Client: A lysine on a target loop, close to a leucine, lies beneath my nanobody's CDR1 and CDR3. The target is Peptidase A2A, retrovirus RVP subgroup, from Gloeothece, possibly just one domain.

Target sequence: MEIYPYQYNQLTQQYLPIIEIKIRNLKNPDFEIKDLGILDTGSDITLIPFSVLSRLNTLTAKRKPIEFYGVGNKKTIGIAYRLAVSLDTGNFFKTIVYGCAEDDTQGIMIIGRNILNRFSITFDGINKQIIIND

Starting nanobody: QVQLVESGGGLVQAGGSLRLSCAASGSTSRIYAMGWYRQAPGKQRDFLAVILIEGITQYADSVKGRFTISRDNAKNTAYLQMNSLKVEDTAVYYCAAERDEDDDDVYWGQGTQVTVSS

The predicted pose of the binder on its target:
Amino acid sequence: MEIYPYQYNQLTQQYLPIIEIKIRNLKNPDFEIKDLGILDTGSDITLIPFSVLSRLNTLTAKRKPIEFYGVGNKKTIGIAYRLAVSLDTGNFFKTIVYGCAEDDTQGIMIIGRNILNRFSITFDGINKQIIIND
Amino acid sequence: QVQLVESGGGLVQAGGSLRLSCAASGSTSRIYAMGWYRQAPGKQRDFLAVILIEGITQYADSVKGRFTISRDNAKNTAYLQMNSLKVEDTAVYYCAAERDEDDDDVYWGQGTQVTVSS
Repeated sequence: MEIYPYQYNQLTQQYLPIIEIKIRNLKNPDFEIKDLGILDTGSDITLIPFSVLSRLNTLTAKRKPIEFYGVGNKKTIGIAYRLAVSLDTGNFFKTIVYGCAEDDTQGIMIIGRNILNRFSITFDGINKQIIIND
Repeated sequence: QVQLVESGGGLVQAGGSLRLSCAASGSTSRIYAMGWYRQAPGKQRDFLAVILIEGITQYADSVKGRFTISRDNAKNTAYLQMNSLKVEDTAVYYCAAERDEDDDDVYWGQGTQVTVSS
């Protein structure tokens, strides 16, 4: 069981379920980065800004691209990447993520249900914290 | 396997343009993705652009609007059109490719030098 306080987002002026996420190259685990990700149960996919993905020295997951819509009905094309992810609990697992422009997510990863559904997660809005059991 | 040869690099003044080419040879019938990276001295290798066999593209924010990736599937060749070049674009530019097979290998070219002078 791990407990993470919500983090304040200056742009929205709200406390949000944002935690540090580790991502790692599948072929070379020395290529690992840690950056912020918002836990978003409303997303079926995980989005990672391309500025973050480029530091992992990887190309594609060789999967069909997807179309998705952001706020304001903006259509975006996502190219798939395969990498390892950890919700800062120390355990890495392989998954598919989609690259996006920096402006699509304001530089933060969107952690979708393809990752979230691997865990028992409590969003405690009263105490402004996330509780993760794996 | 797949061999990649970059061409089109060189010396150019700031504000100028260059077009890089990357020709793939060998077992090229299933090239799924082709992409461009660059590496300046003392820096990590940076992603620039990728193009899939269907023509779908993605770009790094740093080059979006200035660089355009394209490919000719009949020639197994990718191109990078670089416009409005800046001194900070000076780097060795690498082509990369992935085959549409179950291997996870990324094939790399030897790199071509691009130098942008003020």

Consultant: Those are target K62 and L59, numbering each chain sequentially. However believable they look, all structures and binding effects here are computed, not measured. Substitutions are in the binder, and each round is compared with the reference, the best design so far.

Client: What does D105E do in CDR3?

Consultant: It is computed to be neutral, so D105 stays. The aspartate forms a salt bridge with target K27, whereas the longer glutamate only grazes K27 and K62. That bridge seems dispensable.

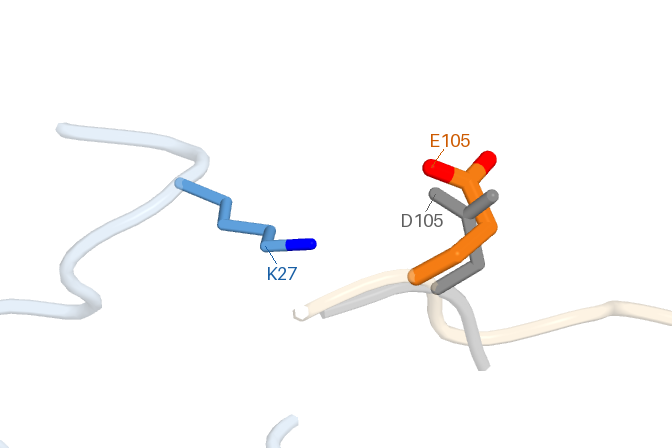
D105E near target K27, with the old side chain gray, the new one orange and target residues blue. Only one of the repeated predictions is pictured each time, with dashes for its possible hydrogen bonds; the description keeps to bonds found in a majority of the models.

Client: And L52A with I56L in CDR2?

Consultant: A predicted loss, with no reliable pose. Both original residues rest against target P65, and L52 also meets I79. Shrinking one and reshaping the other probably loosens this hydrophobic contact, though their effects cannot be separated.

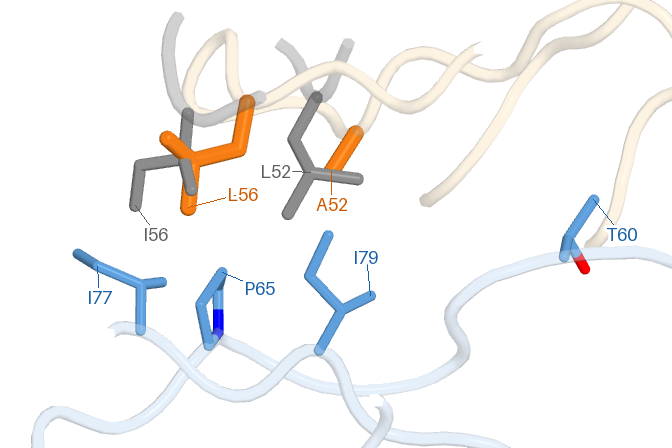
L52A and I56L with target T60, P65, I77 and I79.

Client: How about T57L in CDR2 with D104S in CDR3?

Consultant: The pair is computed to be favorable and becomes the reference. Binder position 57 goes from brushing target I79 to no stable contact, while 104 trades packing on target K27 for a backbone hydrogen bond. Elsewhere, binder I56 gains target I77 and binder Q44 bonds to target R55, as some other contacts lapse. Neither substitution can be credited alone.

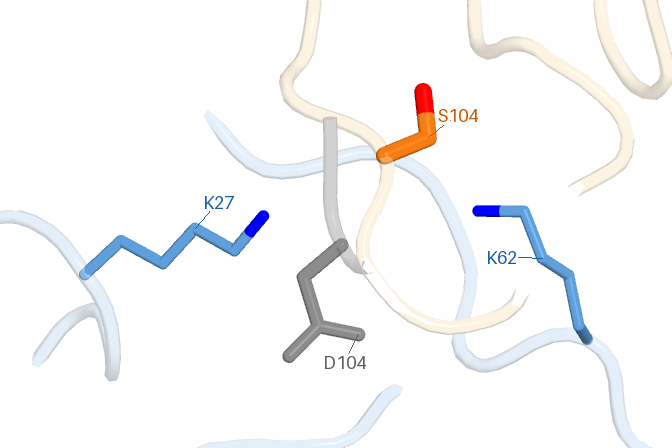
D104S with target K27 and K62.

Client: What about A96W, at the base of CDR3?

Consultant: A large predicted loss. The alanine hardly reaches target L59, and tryptophan leaves no trustworthy pose, perhaps for lack of room.

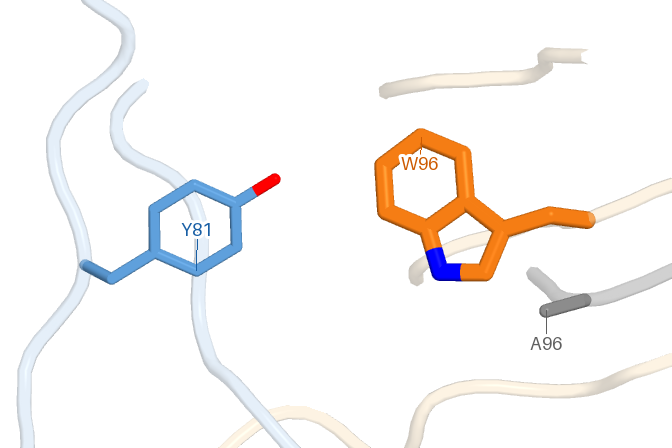
A96W with target Y81.

Client: Y32E in CDR1 together with E98D in CDR3?

Consultant: They are computed to be strongly unfavorable, and no dependable pose emerges. Y32 lies against target T60 and K62, while E98 packs on L59, hydrogen-bonds to T60 and forms a salt bridge with K62. Both replacements are acidic, so charge alone seems insufficient; the ring, the reach or both may matter.

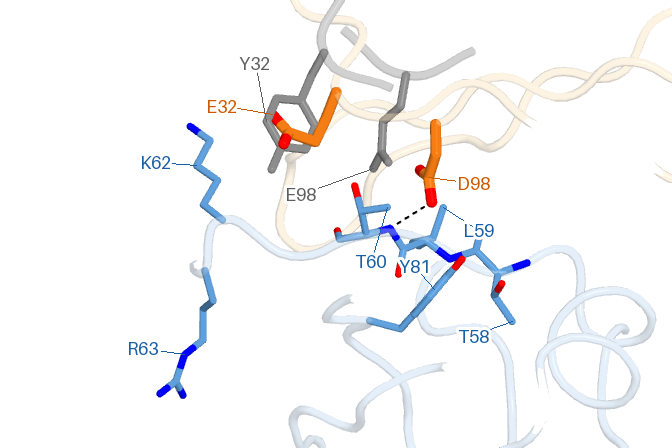
Y32E and E98D with target L59, T60, K62 and R63.

Client: What does A97L do in CDR3?

Consultant: It brings a predicted gain and joins the reference. The alanine skims target L59 and the leucine has no lasting target contact, so the benefit may be indirect. Binder F47, L52 and W108 pick up target S51, I79 and S54 respectively, while a few other contacts disappear.

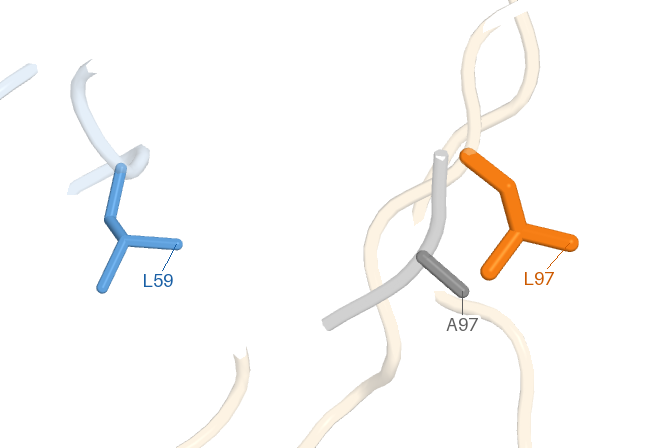
A97L with target L59.

Client: And V106Y, further along CDR3?

Consultant: That is computed to be strongly unfavorable. Valine sits against target N57; tyrosine lies on L59 instead, and binder F47 loses target S51. The bulkier ring may disturb how the nanobody seats.

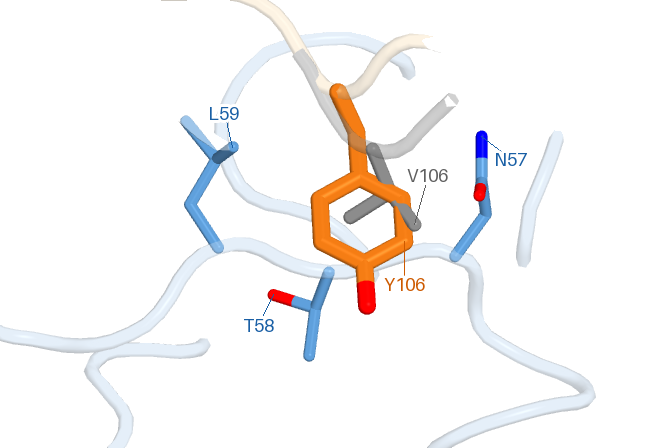
V106Y with target N57, T58 and L59.

Client: D100I with D105Y, both in CDR3?

Consultant: No real change is predicted, so the reference stands. Position 100 only grazes target K62 either way. Tyrosine gives up the salt bridge to target K27 for glancing contact with N57 and L59, and binder D102 gains a backbone hydrogen bond to K62. Neither acid appears essential.

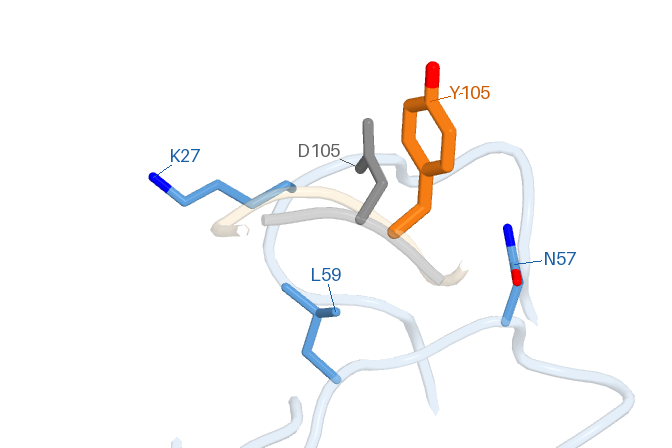
D105Y with target K27, N57 and L59.

Client: What happens with L52T?

Consultant: The predicted loss is large, with no credible pose. Leucine packs against target I79, and the shorter, more polar threonine probably cannot cover that hydrophobic surface.

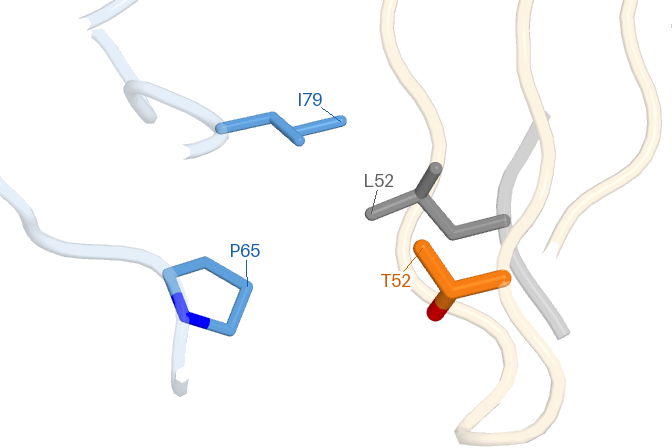
L52T with target P65 and I79.

Client: Suppose Y32S, R99Y, D100Q and S104W come together?

Consultant: The set is computed to be strongly unfavorable and yields no reliable pose. Y32's ring leaves target T60 and K62, and tryptophan adds bulk where S104's backbone bonds to target K27. R99 and D100 merely brush K62 beforehand. Lost packing or crowding could be responsible.

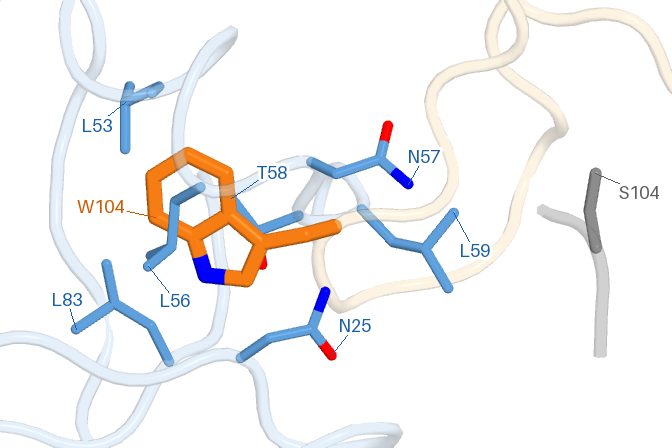
S104W laid onto the earlier design's pose, with target N25, L56, N57 and L59.

Client: How does Q58I fare in CDR2?

Consultant: It is a predicted gain and is carried forward. Glutamine packs on target F50 and hydrogen-bonds to T76. Isoleucine drops that bond but meets F50, I77 and I79 together, suggesting that this patch rewards hydrophobic coverage more.

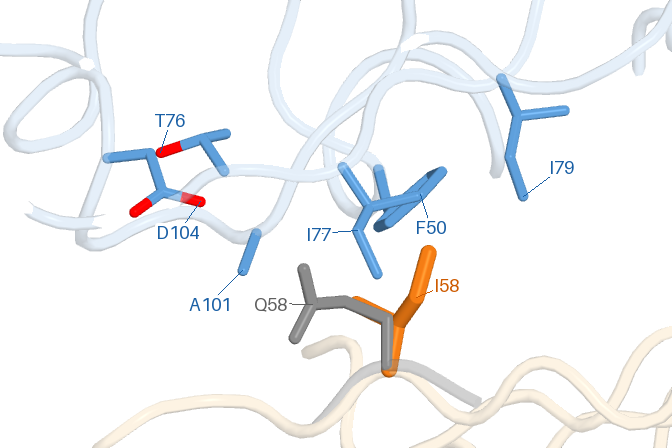
Q58I with target F50, T76, I77 and I79.

Client: And E101S in CDR3?

Consultant: It is computed to be neutral and is not kept. Both side chains make only passing contact with target K62, so the charge probably contributes little.

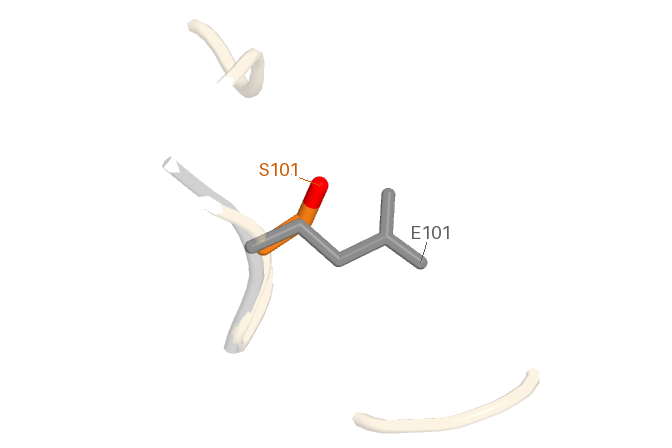
E101S, with no target residue close enough to be drawn.

Client: What about L57V, E101S, S104D and D105K together?

Consultant: The combination is computed to be favorable and becomes the reference. Binder positions 57 and 101 still just skim target I77 and K62 respectively. Position 104 loses its backbone hydrogen bond to target K27, and 105 loses its salt bridge there. These contacts do not explain the gain.

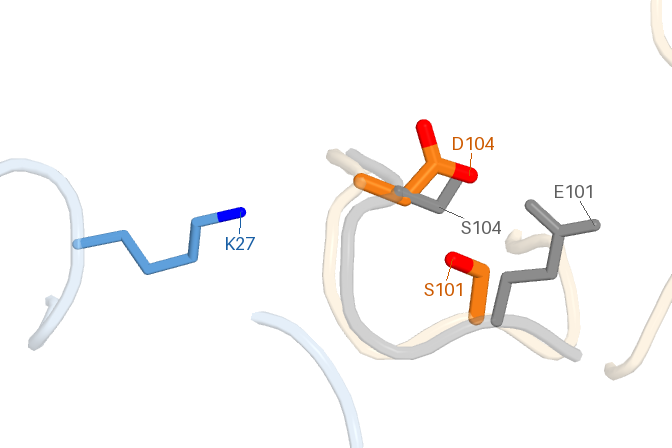
S104D and E101S with target K27.

Client: What does E98S do?

Consultant: It causes a large predicted loss. Serine keeps a hydrogen bond to the backbone of target T60, but the other bond to T60, the packing on L59, T60 and K62, and the K62 salt bridge all go. The pose shifts, and binder L52 loses target I79. A new salt bridge from binder D104 to target R82 apparently cannot compensate.

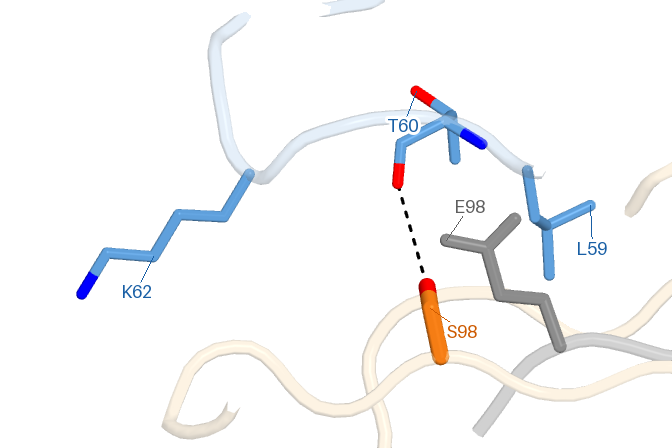
E98S with target L59, T60 and K62.

Client: D102E, in the same loop?

Consultant: The prediction is essentially unchanged, so D102 stays. Either acid only grazes target K27. Binder D103 loses its salt bridge to that lysine, again suggesting that such pairings count for little.

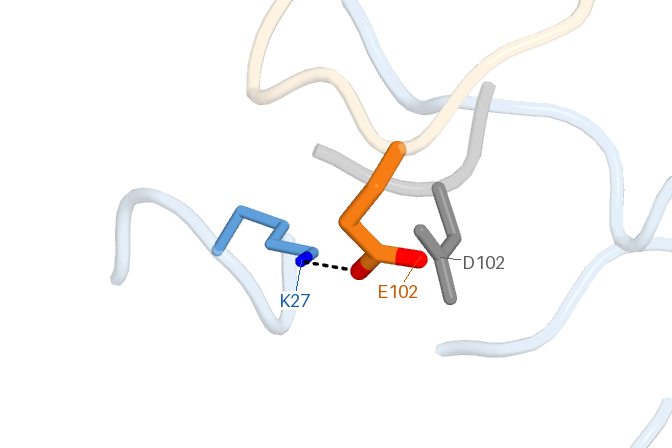
D102E with target K27.

Client: And Y32S, I56V, I58L and D103N?

Consultant: Together they are computed to be strongly unfavorable, without a convincing pose. They remove the ring on target K62, trim the side chain on P65 and I77, reshape the one on F50, I77 and I79, and neutralize a partner of K27. No single cause can be isolated.

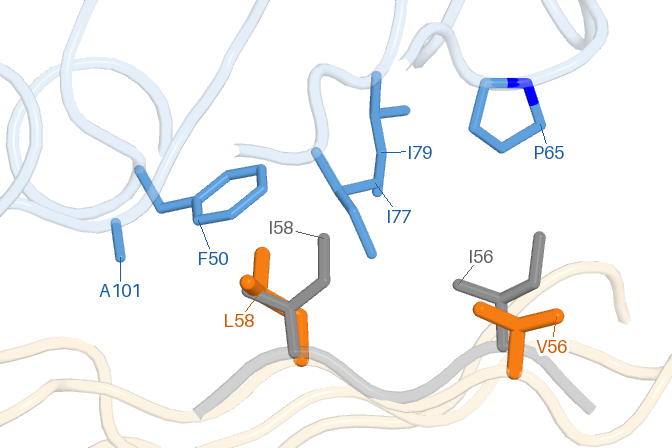
I58L and I56V laid onto the earlier design's pose, with target F50, P65, I77 and I79.

Client: What about E98Q?

Consultant: Another large predicted loss, with no dependable pose. Glutamine matches glutamate's length but cannot form the salt bridge with target K62, and its amide changes the hydrogen bonding offered to T60. Alongside the serine result, this suggests the carboxylate itself matters.

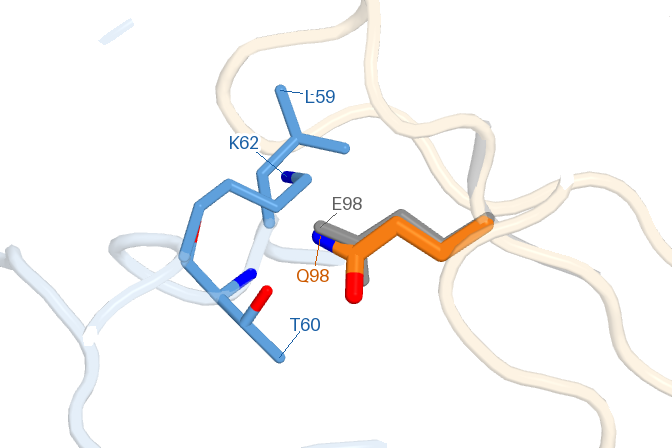
E98Q laid onto the earlier design's pose, with target L59, T60 and K62.

Client: Which design is best overall?

Consultant: The one carrying T57V, Q58I, A97L, E101S and D105K. It shows a large predicted gain over the start, with a confidently modelled interface.

Final nanobody: QVQLVESGGGLVQAGGSLRLSCAASGSTSRIYAMGWYRQAPGKQRDFLAVILIEGIVIYADSVKGRFTISRDNAKNTAYLQMNSLKVEDTAVYYCALERDSDDDKVYWGQGTQVTVSS

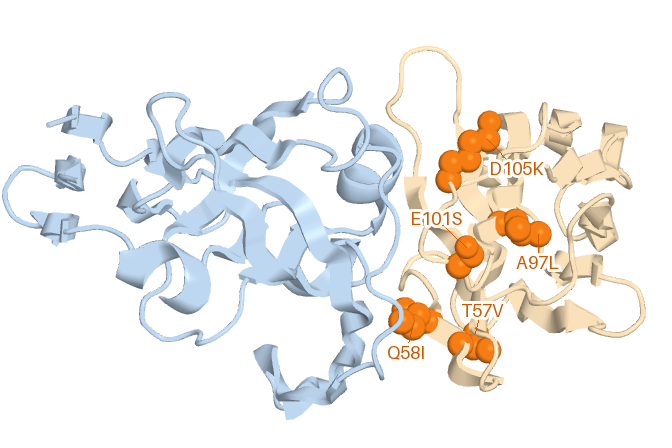
The final complex, with the target pale blue, the binder pale orange and side chains that differ from the start as orange spheres.

Client: So what does this target want from a binder?

Consultant: The predictions favor two anchors. One is glutamate at binder position 98, engaging target L59, T60 and K62, with Y32 alongside, although that tyrosine is only ever changed with other residues. The other is the aliphatic cluster of binder L52, I56 and I58 over target F50, P65, I77 and I79. Framework Y37, F47 and W108 add packing around target F50 and S54, and binder D61 pairs with target K74.

They also favor leucine over alanine at binder 97, and tolerate varied side chains at 100, 101 and 105, so salt bridges to target K27 look optional. They argue against a small or uncharged residue at 98, a short polar one at 52, and bulky aromatics at 96 or 106.